The target was an SsgA family regulator of sporulation and cell division from Streptomyces, with this sequence: MQLLLGPDEAVPVAGRFSYRSDRPYEVEVAFISRGRTVATWLFARELLLAGLHGEAGEGDVRVWPFRRPGEPRRVHIELSTDDSICELSVRASELTPWLEQTAAIVPPGHEGHYLDLDTHLARLLAGKC

The site was largely helical, with exposed leucines bordered by glutamates and loop arginines. The binder was an antibody Fv that began as: VH: EVQLVQSGAEVKKPGESLKISCKGSGYSFTYANLHWVRQAPGQRLEWMGSINAYNGKPAYNQKFKDRFVFSLDTSVSTAYLQISSLKAEDTAVYYCARLLFLYLDYWGQGTTVTVSS VL: DIQMTQSPSSVSASVGDRVTITCSASQGDDDELNWYQQKPGKAPKLLIYHAKKLQSGVPSRFSGSGSGTDFTLTISSLQPEDFATYYCQYYEDYAVTFGGGTKLEIK

Folding the sequences together gives this model.
Amino acid sequence: MQLLLGPDEAVPVAGRFSYRSDRPYEVEVAFISRGRTVATWLFARELLLAGLHGEAGEGDVRVWPFRRPGEPRRVHIELSTDDSICELSVRASELTPWLEQTAAIVPPGHEGHYLDLDTHLARLLAGKC
Amino acid sequence: EVQLVQSGAEVKKPGESLKISCKGSGYSFTYANLHWVRQAPGQRLEWMGSINAYNGKPAYNQKFKDRFVFSLDTSVSTAYLQISSLKAEDTAVYYCARLLFLYLDYWGQGTTVTVSS
Amino acid sequence: DIQMTQSPSSVSASVGDRVTITCSASQGDDDELNWYQQKPGKAPKLLIYHAKKLQSGVPSRFSGSGSGTDFTLTISSLQPEDFATYYCQYYEDYAVTFGGGTKLEIK
Repeated sequence: MQLLLGPDEAVPVAGRFSYRSDRPYEVEVAFISRGRTVATWLFARELLLAGLHGEAGEGDVRVWPFRRPGEPRRVHIELSTDDSICELSVRASELTPWLEQTAAIVPPGHEGHYLDLDTHLARLLAGKC
Repeated sequence: EVQLVQSGAEVKKPGESLKISCKGSGYSFTYANLHWVRQAPGQRLEWMGSINAYNGKPAYNQKFKDRFVFSLDTSVSTAYLQISSLKAEDTAVYYCARLLFLYLDYWGQGTTVTVSS
Repeated sequence: DIQMTQSPSSVSASVGDRVTITCSASQGDDDELNWYQQKPGKAPKLLIYHAKKLQSGVPSRFSGSGSGTDFTLTISSLQPEDFATYYCQYYEDYAVTFGGGTKLEIK
């Protein structure tokens, strides 16, 4: 995962995407620095699913696909606060398989069937950039 | 289970118009793009374009920009393909297909359109 | 725009034969190439996605290989139900490009 600092400037950042079947509408992204979580964002899984193939946004979160000619396909995530904007970039080749795993656990459109599930089998692989 | 069900076969005369429907079920309709694919008799698959079910924005193959319109009614999870000023070369089977994870995983059964005088 | 070259355009083969179909993209740097099977009068059916991954319910005699711009579909031992038309398809930035198709016929 990359933090975008400008048009041609990015730095690698460690991040963990997490999904739970007992919270089937949400995705958690944790930013890791020096082995510690330094920030956590929660937003709708729908934004990542829709953001694979077009711009999607709700509240302080925007997601869209991005590709420069000759470069791997990426997904950009914009996180806005009152006084700053943070732009993140994840390879589509890493994000898509993770989203497919979440869909195998809770099919999109069937989230309501999984509310209040208390199960340890709903864990997801944590991902790092 | 995910299904895409298209409207029935059409027989039309040149100059008429038609509207094909594609109803999705078994998934959240707004999560995916819907693509339209044409196949004339004995011919290859031909991509016509897509519509983003999240924001309603269509994208057209340049060949199909003039007489072909994609639209949605999200309240009934249905996409539409409208063809105006029909020509004999519009005779084909028209498919809708879902793209969620960057491949067309579910296809409608196809709508056969015959345009003849 | 991406151009897809699929070859051969047709192939005659016998049950039990090994068949290889190729697809070349004019450009590309990922594995977003997919393979479909179509029988007469039917909608296409997804066989392989992300170049190499087998769709659920597809027999293991089907396999995909390749990366970047050059991709291959292999059927290791043809069965009677495999006689169909096969299409490759590449996805780039909202656009879908199909190969010209390969008609697989009984010899």

All structures and binding effects were computed predictions, and none was measured. H: and L: mark the antibody's heavy and light chains, numbered sequentially, while unprefixed residues belong to the target.

The first candidate, H:A32->Y, enlarged a CDR-H1 residue that only grazed H53. It scored below the starting design. No reliable pose emerged, so the contacts offered no explanation.

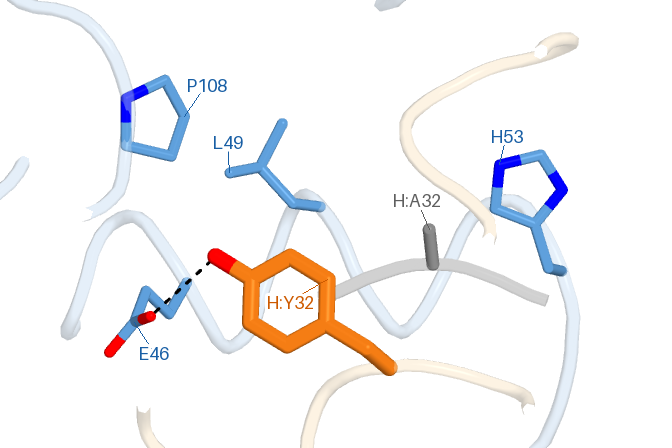
H:A32->Y near E46, L49, H53 and P108, with the old side chain gray, the new one orange and target residues blue. These views use one predicted model apiece and draw its polar contacts as dashes; the text goes by what most predictions agree on, which may be fewer bonds.

Next came H:Y54->L, H:Y103->G and L:D30->E. H:Y54 had rested against E46, A50 and A56 and hydrogen-bonded to the G57 backbone, H:Y103 had bonded to E100, and L:D30 had paired with R67 and R73. The set was predicted to weaken binding. Its pose was uncertain, though removing two hydrogen-bonding tyrosines was a plausible cost.

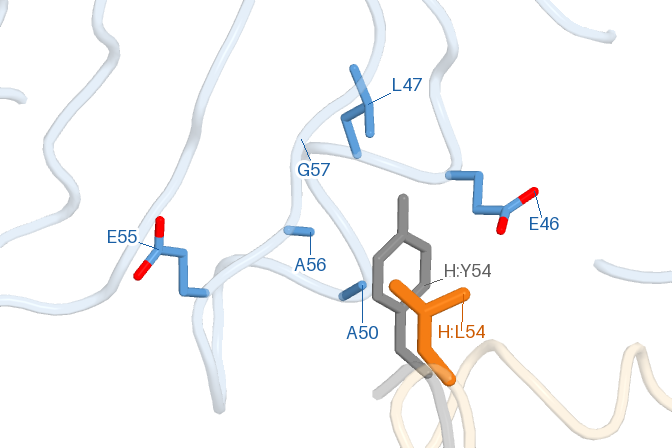
H:Y54->L, overlaid on the earlier pose, near E46, A50, A56 and G57.

Another candidate combined H:Y54->F, H:F101->I and L:D29->I. H:Y54 lay by A56 and G57, H:F101 of CDR-H3 sat among L49, T96, L99, E100 and A103, and L:D29 formed a salt bridge with R67 and touched E71. This was expected to be a much weaker binder. It could not be placed reliably, and no single swap could be blamed.

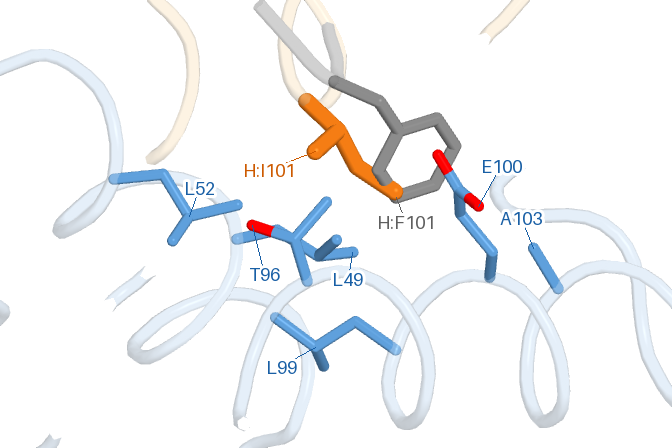
H:F101->I among L49, L52, T96 and L99.

H:F101->V shrank the same side chain, alongside L:Y91->F at a CDR-L3 residue whose backbone bonded to R73. The pair scored far below the starting design. There was no trustworthy pose, but valine may have been too small for the leucine-lined patch.

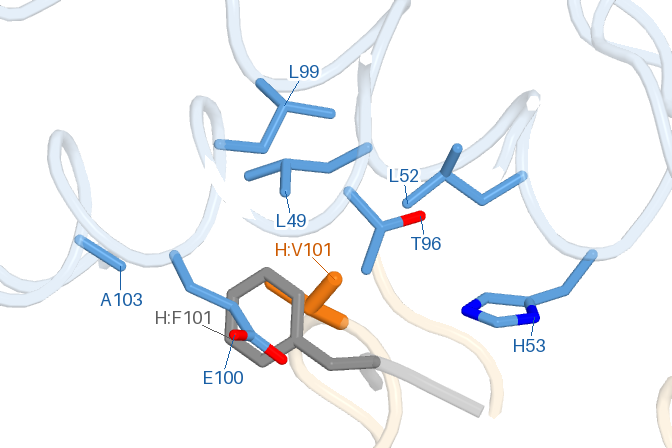
H:F101->V among L49, L52, L99 and A103.

H:L102->Y changed a CDR-H3 residue lying against L52, and L:E92->D shortened a CDR-L3 acid resting on R67. Together they were predicted to strengthen binding, and this became the running best. The tyrosine reached T96 as well as L52, and salt bridges formed from L:D92 to R67 and from L:E32 to R73. Broader packing and better charge pairing probably outweighed hydrogen bonds lost elsewhere.

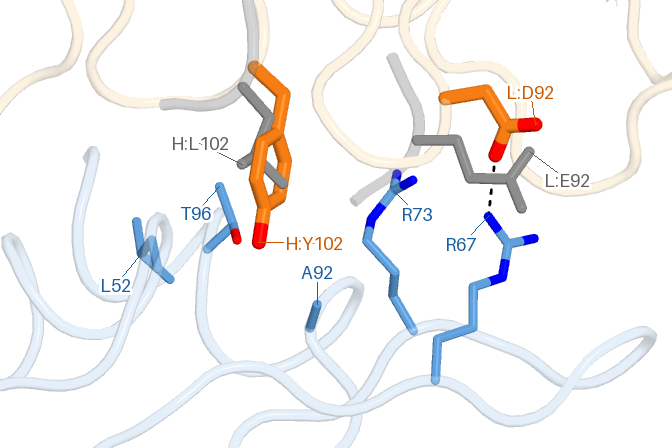
H:L102->Y and L:E92->D with L52, T96, R67 and R73.

On that background came H:T30->K, H:A32->Y and L:E32->Y. H:T30 had no stable contact, H:A32 grazed H53, and L:E32 of CDR-L1 paired with R73. The candidate scored above the running best and replaced it. H:Y32 hydrogen-bonded to E46, L:Y32 lay against R73, and H:Y31 gained L47 and E58, while H:K30 found no steady partner. Since H:A32->Y alone had scored lower, its value may have depended on its surroundings.

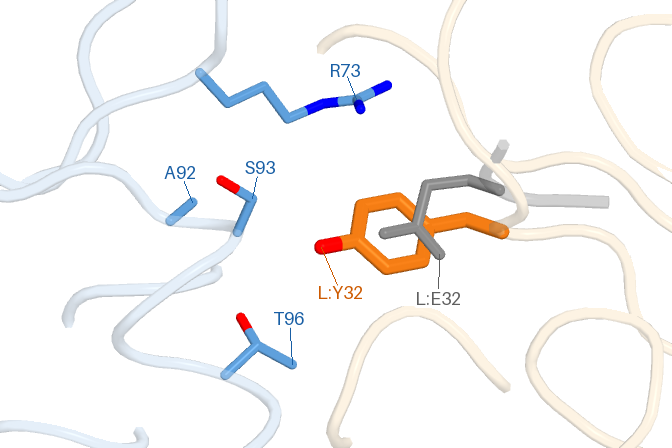
L:E32->Y near R73, A92, S93 and T96.

H:Y32->Q and H:Y54->I then replaced the tyrosine bonded to E46 and the CDR-H2 tyrosine, which now covered E55, A56 and G57 and bonded to R62. They were predicted to be strongly deleterious. Glutamine merely brushed P108, isoleucine kept only A56, and neighboring hydrogen bonds to E55 disappeared. Both side chains apparently lacked the reach of the rings.

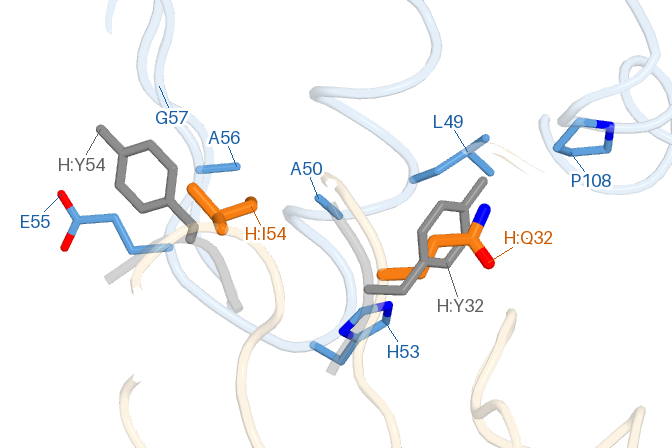
H:Y54->I and H:Y32->Q with E55, A56, G57 and P108.

The same tyrosines were changed by H:Y32->K and H:Y54->D, while L:D93->R reversed a charge paired with R67. This candidate scored far below the running best. Lysine formed a salt bridge with E46, aspartate contacted A56 and the G57 backbone, and arginine bonded to the R67 backbone. These polar contacts seemingly could not repay the loss of both rings and a positive charge placed beside target arginines.

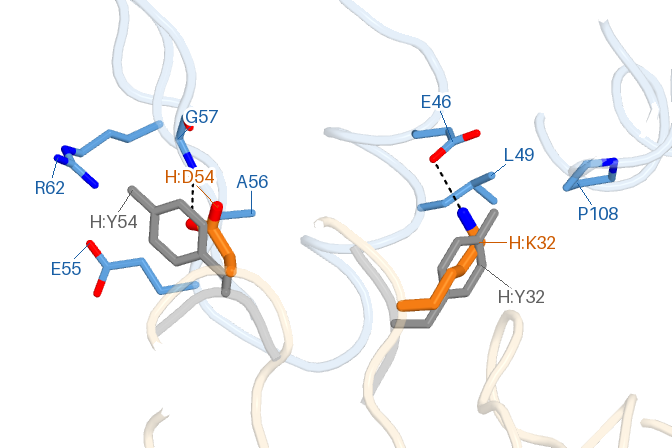
H:Y54->D and H:Y32->K with E46, A56, G57 and R62.

In CDR-H3, H:L99->R altered a residue resting on H53, and H:F101->N altered one surrounded by L49, L52, L99, E100 and A103. The swaps were expected to hurt considerably. Arginine kept H53 and bonded to the L52 backbone, but asparagine retained only L52. A small polar group probably left the hydrophobic patch poorly covered.

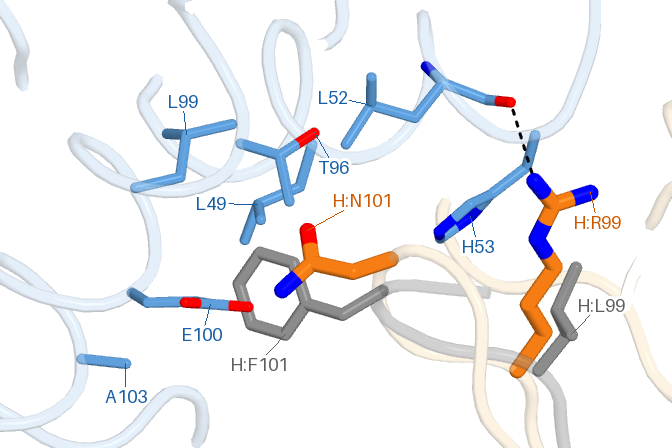
H:F101->N and H:L99->R with L49, L52, H53 and L99.

H:Y102->L, L:Y32->E and L:D92->E restored three starting residues. H:Y102 had been touching H53 and T96, L:Y32 lay on R73, and L:D92 paired with R67 and R73. The reversion was predicted to weaken binding. Leucine scarcely reached H53 and neither glutamate held a contact, which supported the outgoing residues as a group.

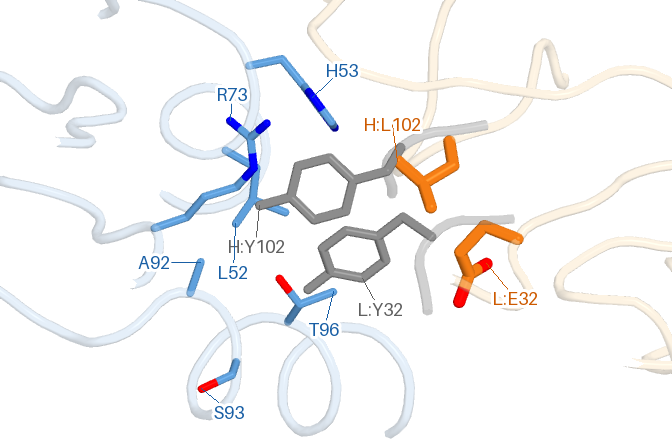
H:Y102->L and L:Y32->E with H53, R73 and T96.

L:D30->E and L:D93->E lengthened aspartates paired with R73 and R67, respectively. The change was predicted to be roughly neutral and was not kept. L:E30 preserved its salt bridge and added packing on R73, whereas L:E93 only skimmed the arginines, so gain and loss may have cancelled.

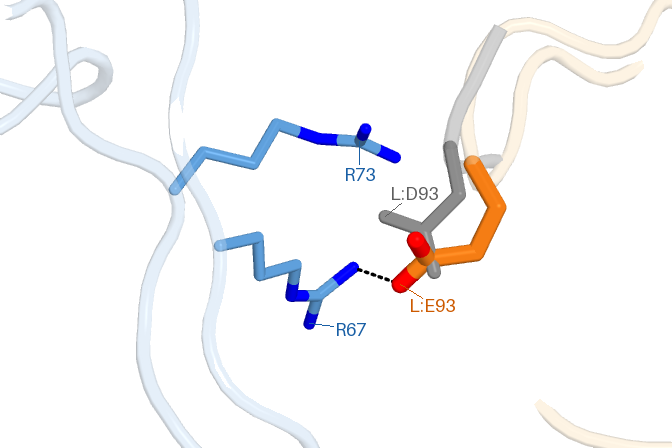
L:D93->E beside R67 and R73.

The next candidate carried H:N33->Q, H:Y54->R and H:F101->H. H:N33 had bonded to the H53 backbone, H:Y54 had covered E55 through G57, and H:F101 had filled the leucine patch. It was expected to be a far weaker binder. No dependable pose resulted, although a more polar ring among leucines was one possible liability.

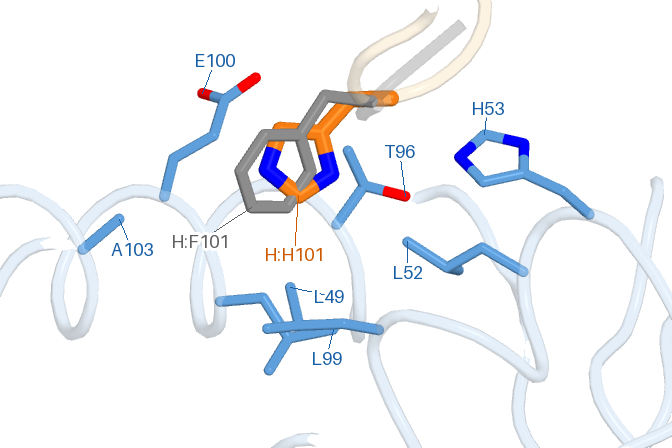
H:F101->H among L49, L52, L99 and A103.

H:N55->I replaced a CDR-H2 residue hydrogen-bonded to E55, and H:L100->A trimmed a CDR-H3 residue lying against L49. The pair scored below the running best. Isoleucine touched E55 without bonding, and alanine hardly reached L49 or H53. Either the lost hydrogen bond or the thinner packing could have been responsible.

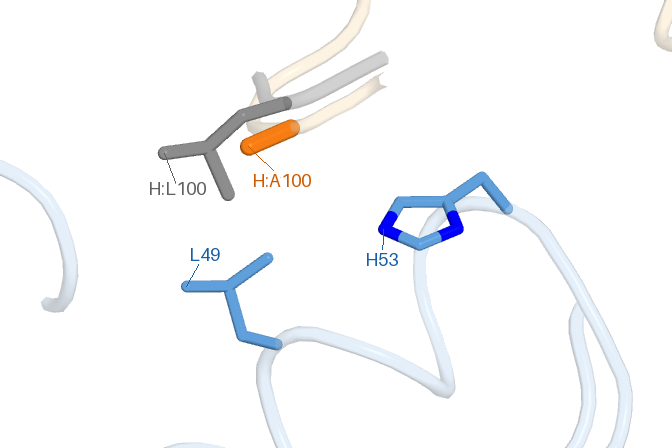
H:L100->A beside L49 and H53.

H:Y54->E, on its own, replaced the ring that covered E55 through G57 and bonded to R62. It was predicted to be deleterious. Glutamate touched only A56, and H:N55 lost its bond to E55. A flexible acid was probably a poor substitute for a flat ring on this already acidic stretch.

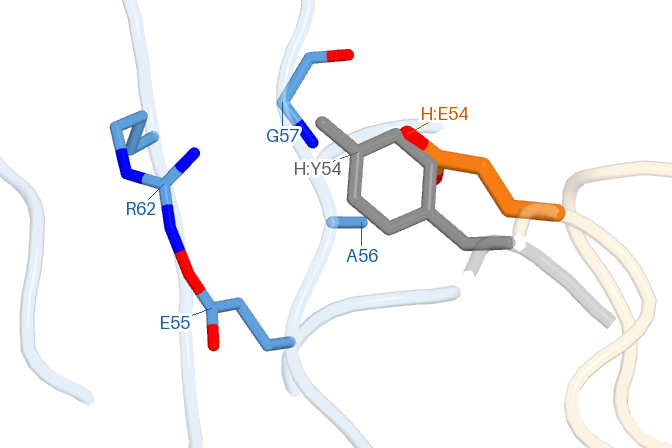
H:Y54->E near E55, A56, G57 and R62.

H:Y54->F and H:F101->I then returned, at the E55 to G57 stretch and the leucine patch, now with L:Y94->N. L:Y94 had touched H53 and P65 and bonded to the P65 backbone. The candidate was expected to be a stronger binder and became the running best. H:F54 kept A56 and G57, H:I101 fitted among L49, L52, T96, L99 and E100, and L:N94 had no lasting contact. Hydrogen bonds to E55 were lost, but H:Y32 gained L49 and P108, and H:R98 bonded to the P108 backbone. The same heavy-chain swaps had fared very poorly with L:D29->I, suggesting that the accompanying swap or the changed background made the difference.

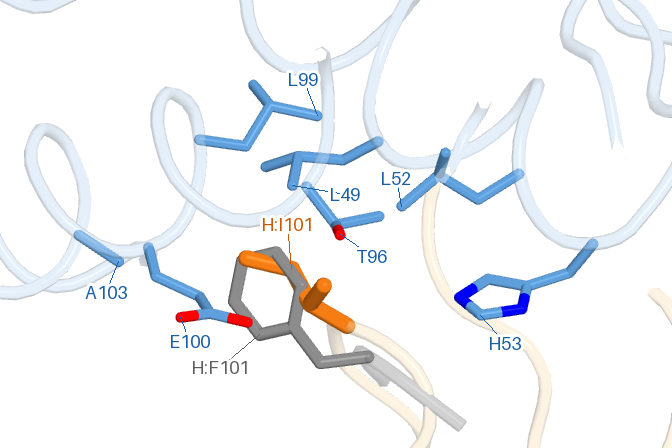
H:F101->I among L49, L52, T96, L99 and E100.

L:Y49->K changed a framework residue that leaned on E100. This single swap was expected to help and was carried forward. Lysine kept the packing and added a salt bridge, while E100 exchanged a hydrogen bond with L:H50 for one with H:Y103. Complementary charge was the likely reason for the gain.

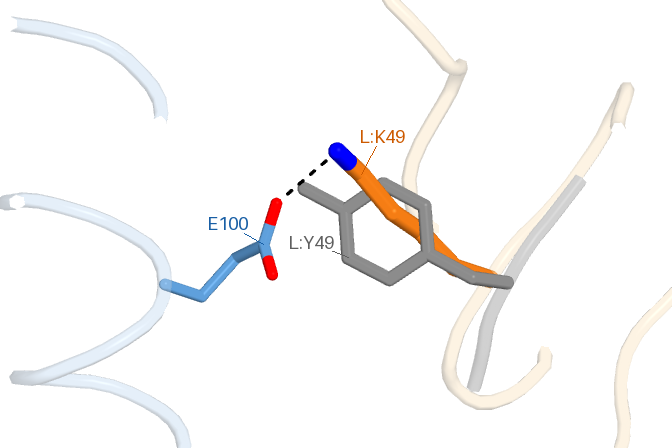
L:Y49->K beside E100.

H:L34->I altered a CDR-H1 residue with no persistent target contact. It scored about level with the running best and was not kept. Isoleucine made no steady contact either, which probably explained the lack of effect.

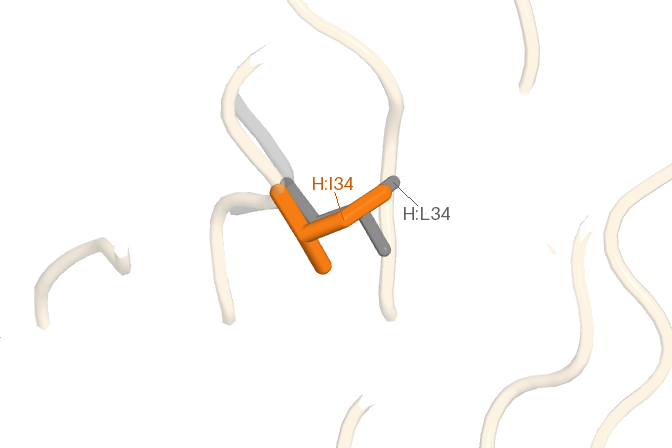
H:L34->I, with no target residue near enough to draw.

The best design overall was the one completed by L:Y49->K, and it scored far above the start, with a confidently predicted interface. It also carried H:T30->K, H:A32->Y, H:Y54->F, H:F101->I, H:L102->Y, L:E32->Y, L:E92->D and L:Y94->N. Its sequence was: VH: EVQLVQSGAEVKKPGESLKISCKGSGYSFKYYNLHWVRQAPGQRLEWMGSINAFNGKPAYNQKFKDRFVFSLDTSVSTAYLQISSLKAEDTAVYYCARLLIYYLDYWGQGTTVTVSS VL: DIQMTQSPSSVSASVGDRVTITCSASQGDDDYLNWYQQKPGKAPKLLIKHAKKLQSGVPSRFSGSGSGTDFTLTISSLQPEDFATYYCQYYDDNAVTFGGGTKLEIK

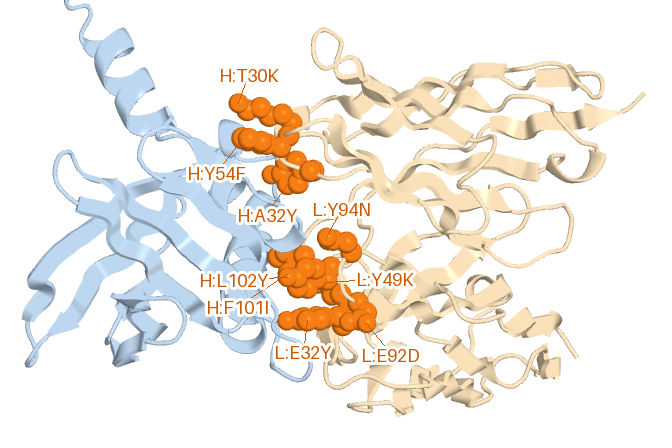
The final complex, with the target pale blue, the binder pale orange and side chains that differ from the start as orange spheres.

For this target, the predictions favored a hydrophobic CDR-H3 center: leucines at H:99 and H:100 against H53 and L49, phenylalanine or, in a suitable background, isoleucine at H:101 in the leucine patch, and tyrosine at H:102 across L52 and T96. Around it they favored aromatic rings, with H:Y31 and H:Y32 near E46, tyrosine or phenylalanine at H:54 over A56 and G57, and L:Y32 on R73. At the rim they favored matched charges, with aspartates at L:29, L:30, L:92 and L:93 facing R67 and R73, and lysine at L:49 facing E100, the only gain traced to a single swap. They disfavored candidates with small or polar residues at H:101, alanine at H:100, a nonaromatic residue at H:54 or a positive charge beside R67, though most of that evidence came from combined swaps.